# Substitutions in a nanobody against a phosphohistidine phosphatase

The target is a phosphohistidine phosphatase from Candidatus Paracaedibacteraceae.

Target sequence: MKKLYIMRHASAVANASNRVSDKERPLNFEGRQQLANLLVSALGLFDEVTHVLCSTATRTKLTSAGLREILPIQTNYQFLDNLYHASAYSILEEVKLLPNEARDVLVIAHNPGVSQFANLANPEMTLAMGTAQIAIYDIHSSDWQALEFSDCQFRKVM

Starting nanobody, numbered sequentially along the chain: QVQLQESGGGLVQAGGSLRLSCAASGSIFSDYSMGWYRQAPGKQRELVAHSGSDGNLKYADSVKGRFTISRDNAKNTVYLQMNSLKPEDTAVYYCNALTIGEGASTLLYWGQGTQVTVSS

Predicted complex (target, then binder):
């Protein structure tokens, strides 16, 4: 069973700062703490991950870098402009472009798209994802190109 | 830099208890994930207990119900209460502190270790 992990980036410097553009906002101290805690709490979770699809924002790139120690060394990283502030539909479209040899996949993106993805995959619930949270889905499709929201079985958030 | 000093190890009979302490200096303690690891002769170092800066706790299955991690941020100290000790708990116990620096690099600090020996 392939898994899809959809993660909201770790906590970042607030938009109210006039020093950096939105795309360039780095992680704040809380975000770095969130990643440090994940290195222990998520140990082993990503052992079968083959691909990381990550938004090109600084905060998502830094989130990806902070998880490197618990991702497999052979992991393919793709940094995609289409994931920057992507809707749930844009996230799905990027996942559908994965090669079929991709096993487990980690997507690192933004709200509201990551929350909308959960809600489209599981219409009976309303989820609001916090920073550094990871929504976990079991994938019930034989290939990535054919993936629909209904093929993404929500398991939990961590 | 964070400096970690473990204490409280020693020799104890099976079924007994020990409390390990790890005092941290040099940085803001509350900002770190703190953990206890152990290494028995000829074995790999393994996680025993973890206290996240977010308050989340994690335990190795082999110690659940017997060991309790706690922290006192005012004293910059993390504790490991070890009850119902078994000979297989014999190991050097290490404290660590973990955070992510700017640029997302892992910053990991270890103590020197304290020996725990459980006799039958």
């Amino acid at each position: 069973m392939k898994k899809l992990y959809i993660m909201r980036h770790a906590s970042a410097v607030a938009n109210a700062s006039n020093r950096v553009s939105d795309k360039e906002r780095p992680l704040n101290f809380e975000g770095r703490q969130q990643l440090a805690n994940l290195l222990v709490s998520a140990l082993g979770l990503f052992d079968e991950v083959t691909h990381v699809l990550c938004s090109t924002a600084t905060r998502t790139k830094l989130t990806s870098a902070g998880l490197r120690e618990i991702l497999p060394i052979q992991t393919n990283y793709q940094f995609l402009d289409n994931l920057y502030h992507a809707s749930a539909y844009s996230i799905l479209e990027e996942v559908k472009l994965l090669p079929n040899e991709a096993r487990d996949v980690l997507v690192i993106a933004h709200n509201p798209g990551v929350s909308q993805f959960a809600n489209l995959a599981n219409p009976e619930m309303t989820l609001a994802m916090g920073t550094a949270q990871i929504a976990i889905y079991d994938i019930h499709s034989s290939d990535w190109q054919a993936l629909e929201f209904s093929d993404c079985q929500f398991r939990k958030v961590m | 830099q964070v400096q970690l000093q473990e204490s409280g190890g020693g020799l104890v009979q099976a079924g007994g208890s020990l409390r390990l302490s790890c005092a941290a200096s040099g940085s803001i303690f509350s900002d770190y994930s703190m953990g206890w690891y152990r290494q028995a002769p000829g074995k790999q170092r393994e996680l025993v207990a973890h206290s996240g800066s977010d308050g989340n706790l994690k335990y190795a299955d082999s110690v659940k119900g017997r060991f309790t991690i706690s922290r006192d941020n005012a004293k910059n100290t993390v504790y490991l209460q070890m009850n119902s000790l078994k000979p297989e708990d014999t190991a050097v116990y290490y404290c660590n502190a973990l955070t992510i620096g700017e640029g997302a690099s892992t910053l990991l600090y270890w103590g020197q270790g304290t020996q725990v020996t459980v006799s039958s």

All structures and changes in binding described here are computed predictions, not laboratory measurements.

## D31W

Binder residue D31, in CDR1, rests against target F29. In the prediction, D31W leaves the binder about as sticky toward the target as before. W31 keeps the contact with F29 and also reaches target Q33, so extra aromatic surface here appears to add little. The starting sequence remains the working design.

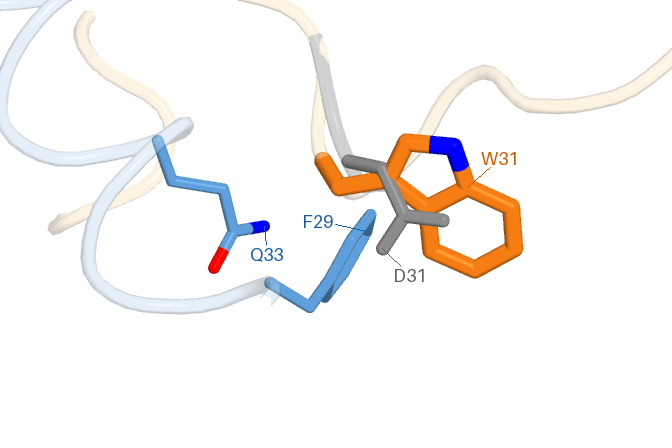
D31W beside target F29 and Q33, with the old side chain in gray, the new one in orange and target residues in blue. In every panel, a dashed line is a polar contact in that particular model; the text goes by what most predictions agree on, which may be fewer bonds.

## S53N

Binder S53, in CDR2, hydrogen-bonds to target Q33 and N37, and a backbone hydrogen bond also links it to N37. When S53N is introduced, the predicted complex is weaker. N53 still bonds to N37, but the backbone bond is gone and it merely lies against Q33. The longer side chain may hold the loop away from the target helix. The substitution is dropped.

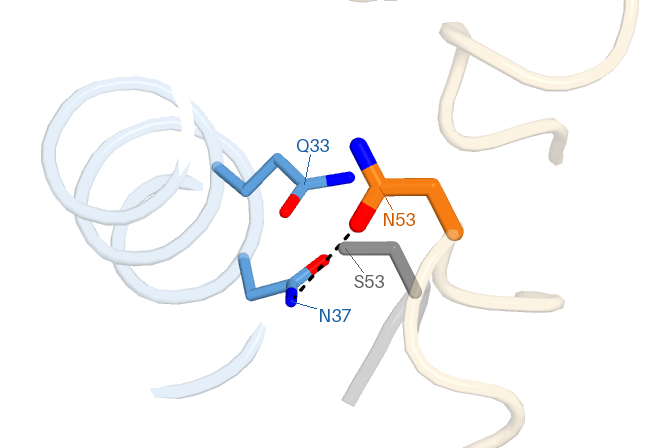
S53N with target Q33 and N37.

## S53T

S53T adds a methyl group to the same binder serine, retaining the hydroxyl that bonds to target Q33 and N37. The mutant is predicted to be a far stronger hit than the working design.

T53 keeps the side-chain and backbone bonds to N37 and now packs against Q33 instead of bonding to it. Neighboring binder D54 loses its own bond to N37. Threonine probably suits the site because it preserves serine's short reach, which asparagine does not, while its branch adds packing and may steady the loop. The S53T mutant becomes the working design.

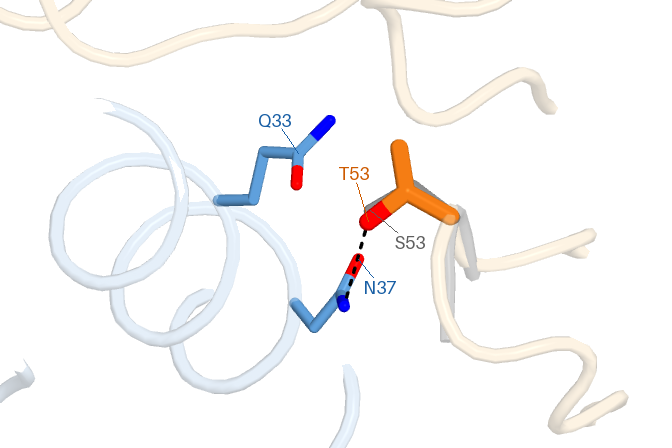
S53T with target Q33 and N37.

## G52N + I100F + A104T

Binder G52, in CDR2, only grazes target N37. In CDR3, I100 lies against target R32, L35 and A36 and makes a backbone hydrogen bond to R32, while A104 contacts target L62 and A65. In the G52N + I100F + A104T mutant, the modelled interaction is greatly weakened. No reliable binding arrangement emerges. Each substitution adds bulk, so crowding is plausible, but the loss cannot be assigned to any one of them. None is kept.

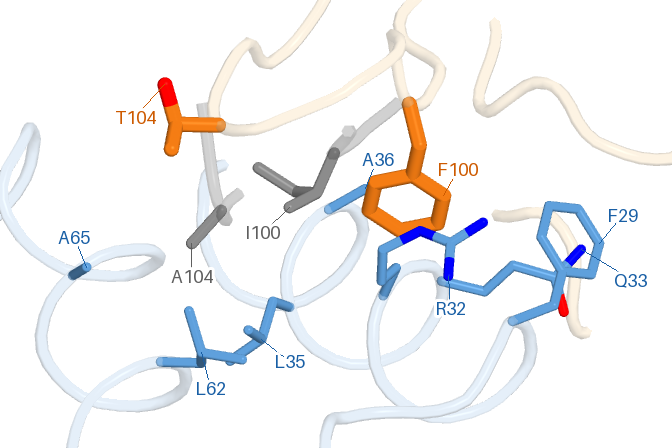
I100F and A104T laid onto the earlier design's pose, among target residues including R32, L35, A36, L62 and A65.

## I100L

I100L moves the branch point of the binder side chain that sits on target R32, L35 and A36. Compared with the working design, it produces looser predicted binding. L100 retains those contacts and the backbone bond to R32, and even reaches target G66, so the contacts do not explain the loss. Isoleucine's shape may simply fit the site or support the loop better. I100 stays.

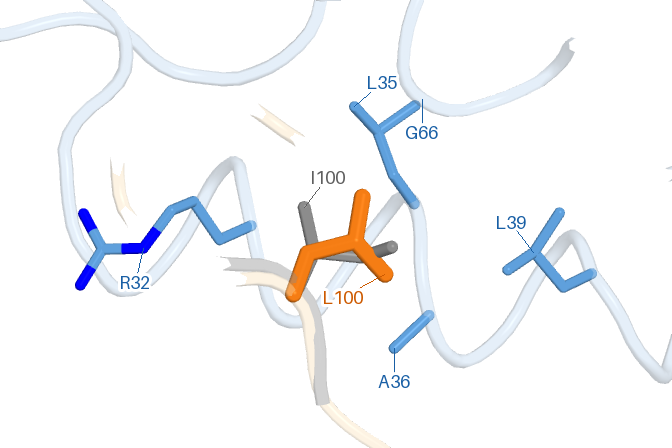
I100L with target R32, L35, A36, L39 and G66.

## G52Y

G52Y places a large aromatic ring where the binder's glycine scarcely meets target N37. Assessed against the target, the mutant is expected to bind about as strongly as the working design. Y52 spreads over target N37, V40 and S41, while binder K58 loses its hydrogen bond to the V40 backbone. The gain and the loss may cancel. The working design keeps G52.

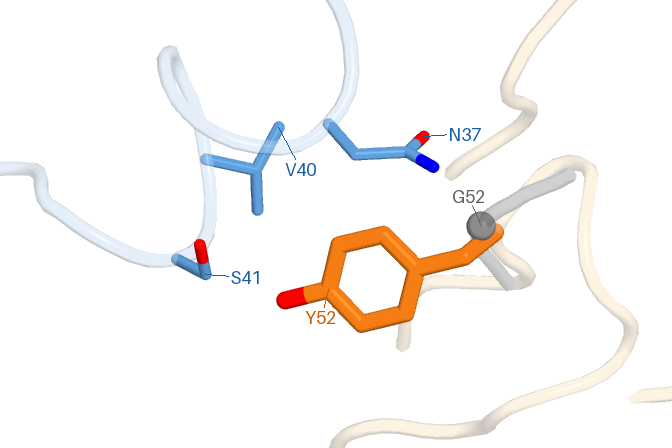
G52Y with target N37, V40 and S41.

## T99V

Binder T99, in CDR3, has only marginal contact with target A36, and T99V exchanges its hydroxyl for a methyl group. In the model, this renders the binder much less sticky toward the target. The mutant cannot be placed with confidence, and so faint a contact does not account for the loss. Since the two side chains are similar in size, the hydroxyl may help maintain the shape of CDR3. T99 is retained.

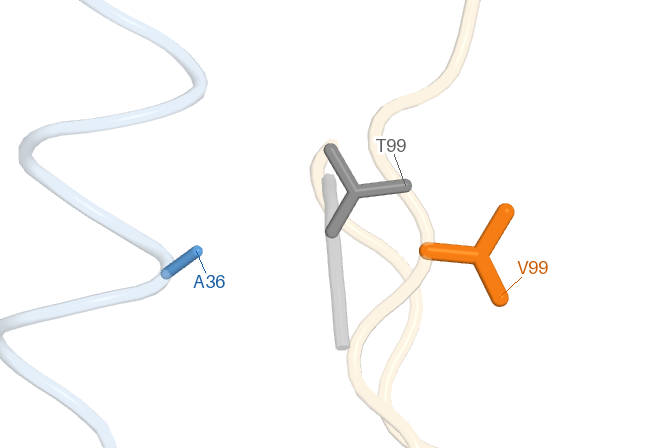
T99V with target A36.

## I100P

I100P puts proline at the binder position that packs against target R32, L35 and A36 and has a backbone bond to R32. With this substitution, the computed complex is far weaker, and its geometry is uncertain. Proline lacks a backbone amide hydrogen, restricts the loop and has less reach than isoleucine, so it could disturb both bonding and packing. It is not carried forward.

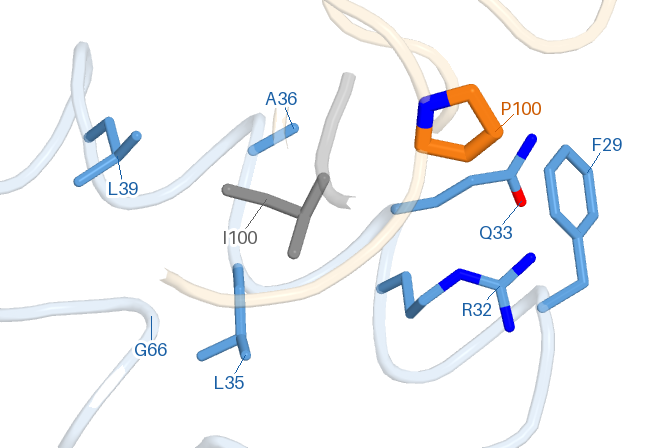
I100P laid onto the earlier design's pose, near target residues including R32, L35, A36 and L39.

## D31N + S33A + K58I

In the binder's CDR1, D31 touches target F29 and S33 hydrogen-bonds to target N37. In CDR2, K58 bonds to the backbone of target V40. The binder with D31N + S33A + K58I is a stronger predicted hit than the working design.

N31 still touches F29, A33 keeps only a slight contact with N37, and I58 packs against target V40 and S41. Nonpolar packing at V40 may be worth more than the hydrogen bonds given up, since such bonds must compete with water, but the separate contributions are unknown. All three substitutions join S53T in the working design.

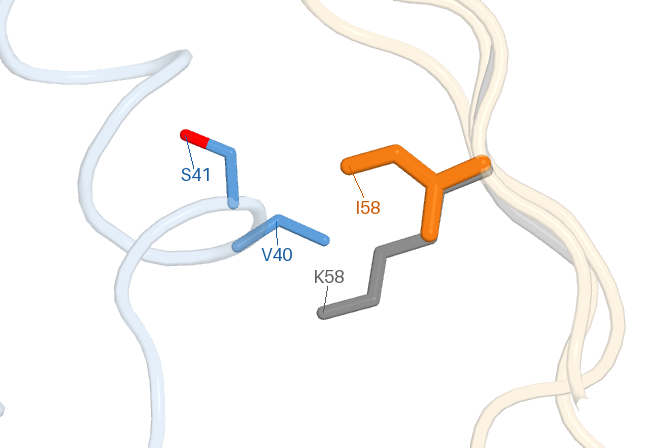
K58I with target V40 and S41.

## S30P

Binder S30, in CDR1, just brushes target Q33. In the S30P mutant, the predicted interaction with the target is weakened. P30 brushes Q33 just as lightly, so the contacts offer no explanation. Proline may constrain CDR1 in a less suitable shape. The working design keeps S30.

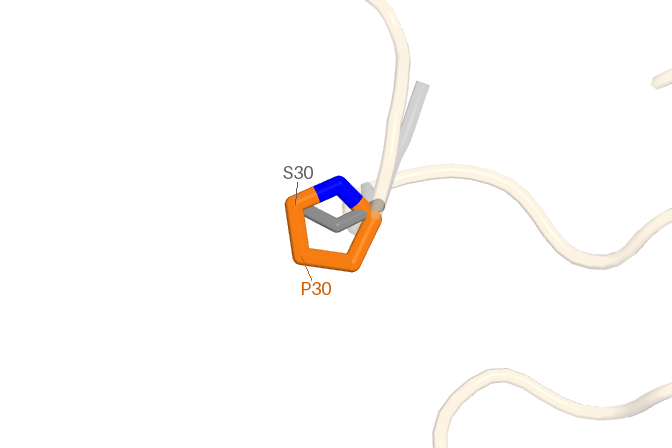
S30P, with no target residue close enough to be drawn.

## A104V

A104V enlarges the small binder side chain that faces target L62 and A65. Relative to the working design, it gives roughly equivalent predicted binding. V104 contacts the same residues. Elsewhere, binder G101 gains a backbone hydrogen bond to target R32, and binder T106 gains a hydrogen bond to target E69. The site appears to have room for valine, but the added bonds bring no clear benefit, and A104 stays.

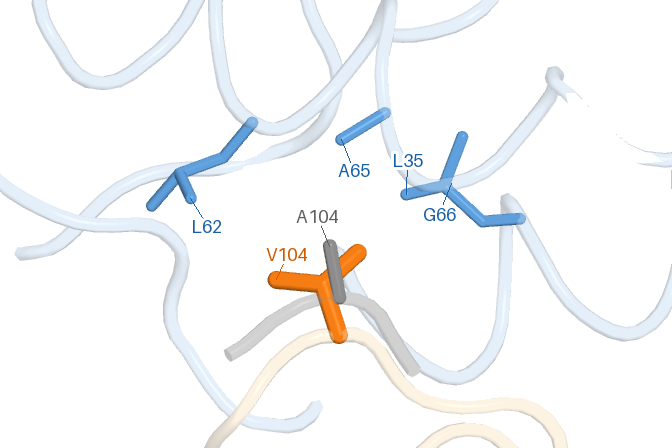
A104V with target L35, L62, A65 and G66.

## H50Y

Binder H50, in CDR2, leans on target V40. When the H50Y mutant is assessed, it is predicted to bind far less strongly than the working design. Y50 still lies against V40, so the contacts leave the drop unexplained. The longer ring may fit poorly among its neighbors, or histidine's ring nitrogens may have a role that tyrosine cannot fill. H50 is retained.

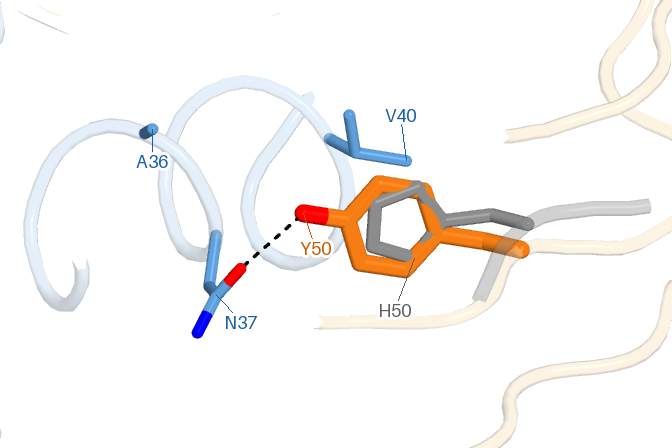
H50Y with target A36, N37 and V40.

## G52S + T53V + T106F

Binder G52 grazes target N37, and binder T53 bonds to N37 and packs against target Q33. In CDR3, T106 rests on target L39 and E69. Together, G52S + T53V + T106F make the modelled binder far less sticky toward the target, with no dependable placement. Valine removes the hydroxyl that bonds to N37, phenylalanine brings a bulky ring beside a charged residue, and serine reduces backbone freedom. Any of these could contribute, and none is kept.

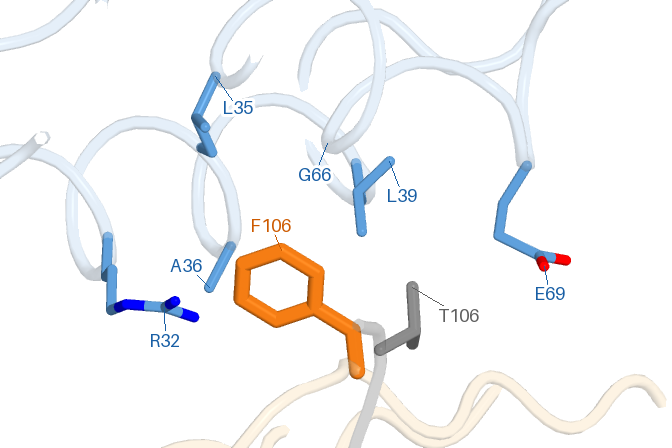
T106F among target residues including L35, L39, G66 and E69.

## I100Y

I100Y replaces the binder's aliphatic contact with target R32, L35 and A36 by an aromatic ring with a polar tip. Once it is introduced, the predicted complex is much weaker, and the new contacts cannot be assigned. Taken with the leucine and proline mutants, this suggests that the site depends closely on isoleucine's size and shape. The working design is unchanged.

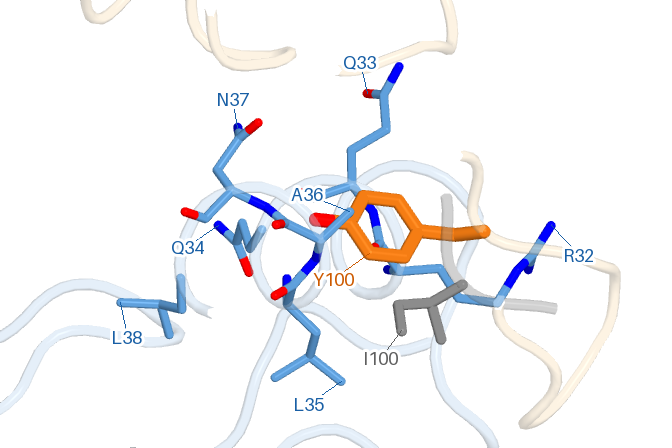
I100Y laid onto the earlier design's pose, beside target R32 through L38.

## G52E

G52E introduces a negative charge where the binder's glycine lightly touches target N37. The mutant is computed to be a far weaker hit than the working design, and no trustworthy pose results. Because tyrosine is tolerated here, albeit in an earlier working design, size alone is an unlikely cause. The cost of partly burying a carboxylate without a compensating charge is more plausible. G52 stays.

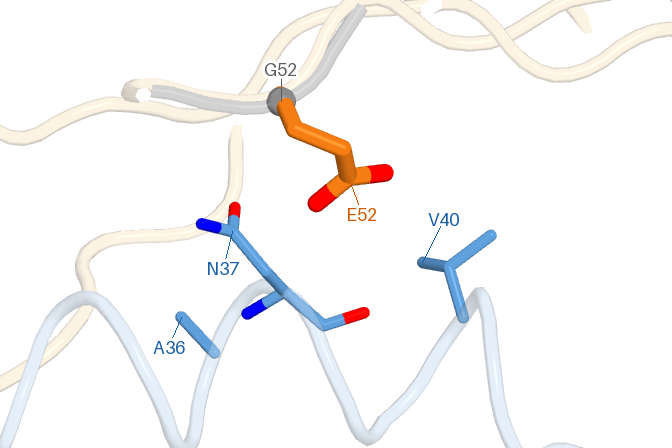
G52E laid onto the earlier design's pose, with target A36, N37 and V40.

## L108R

Binder L108, in CDR3, makes no consistent contact with the target. In the L108R mutant, the predicted interaction is strengthened. R108 forms a salt bridge with E69, in a target loop. Arginine's length and positive charge probably let it reach a partner that leucine cannot use, without giving up an existing contact. L108R is carried forward.

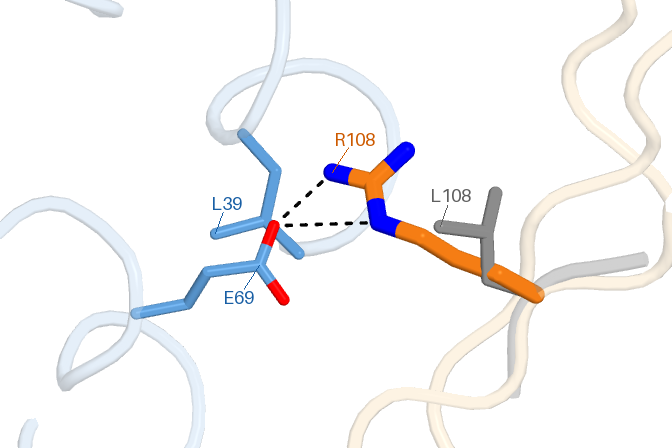
L108R with target L39 and E69.

## D31N + S33A + S53T + K58I + L108R

The best design overall carries these five substitutions. It is predicted to bind far better than the starting nanobody, and its interface is modelled with confidence.

Final sequence: QVQLQESGGGLVQAGGSLRLSCAASGSIFSNYAMGWYRQAPGKQRELVAHSGTDGNLIYADSVKGRFTISRDNAKNTVYLQMNSLKPEDTAVYYCNALTIGEGASTLRYWGQGTQVTVSS

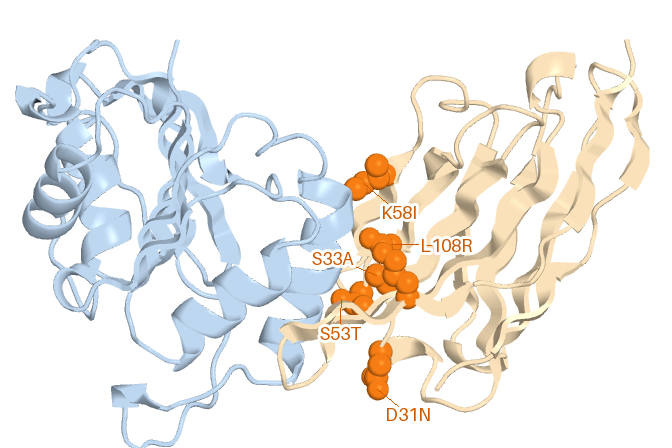
The whole final complex, with the target in pale blue, the binder in pale orange and the side chains that differ from the start as orange spheres.

## What the predictions favor against this target

The predictions favor a binder that covers the target's helical surface from F29 to S41 with closely fitting side chains and supplies polar partners for N37 and E69. In CDR2, they favor threonine at position 53, offering a short-reach hydroxyl to target N37 and packing to Q33, and histidine at 50 against target V40. Isoleucine at 58 adds nonpolar contact with target V40 and S41, although its benefit is seen only together with binder N31 and A33.

In CDR3, isoleucine is preferred at 100, against target R32, L35 and A36, over every replacement tried. Arginine is favored at 108, opposite target E69, and either alanine or valine serves at 104, against target L62 and A65. Binder L98 and T106 complete the packing around target L39, though neither is tested on its own.

The predictions argue against asparagine at binder position 53, tyrosine at 50, glutamate at 52, proline at 30 and valine at 99. The last three show that a position with almost no target contact can still be sensitive. Larger side chains that add contacts, such as binder W31 and Y52, are tolerated but bring no clear predicted gain.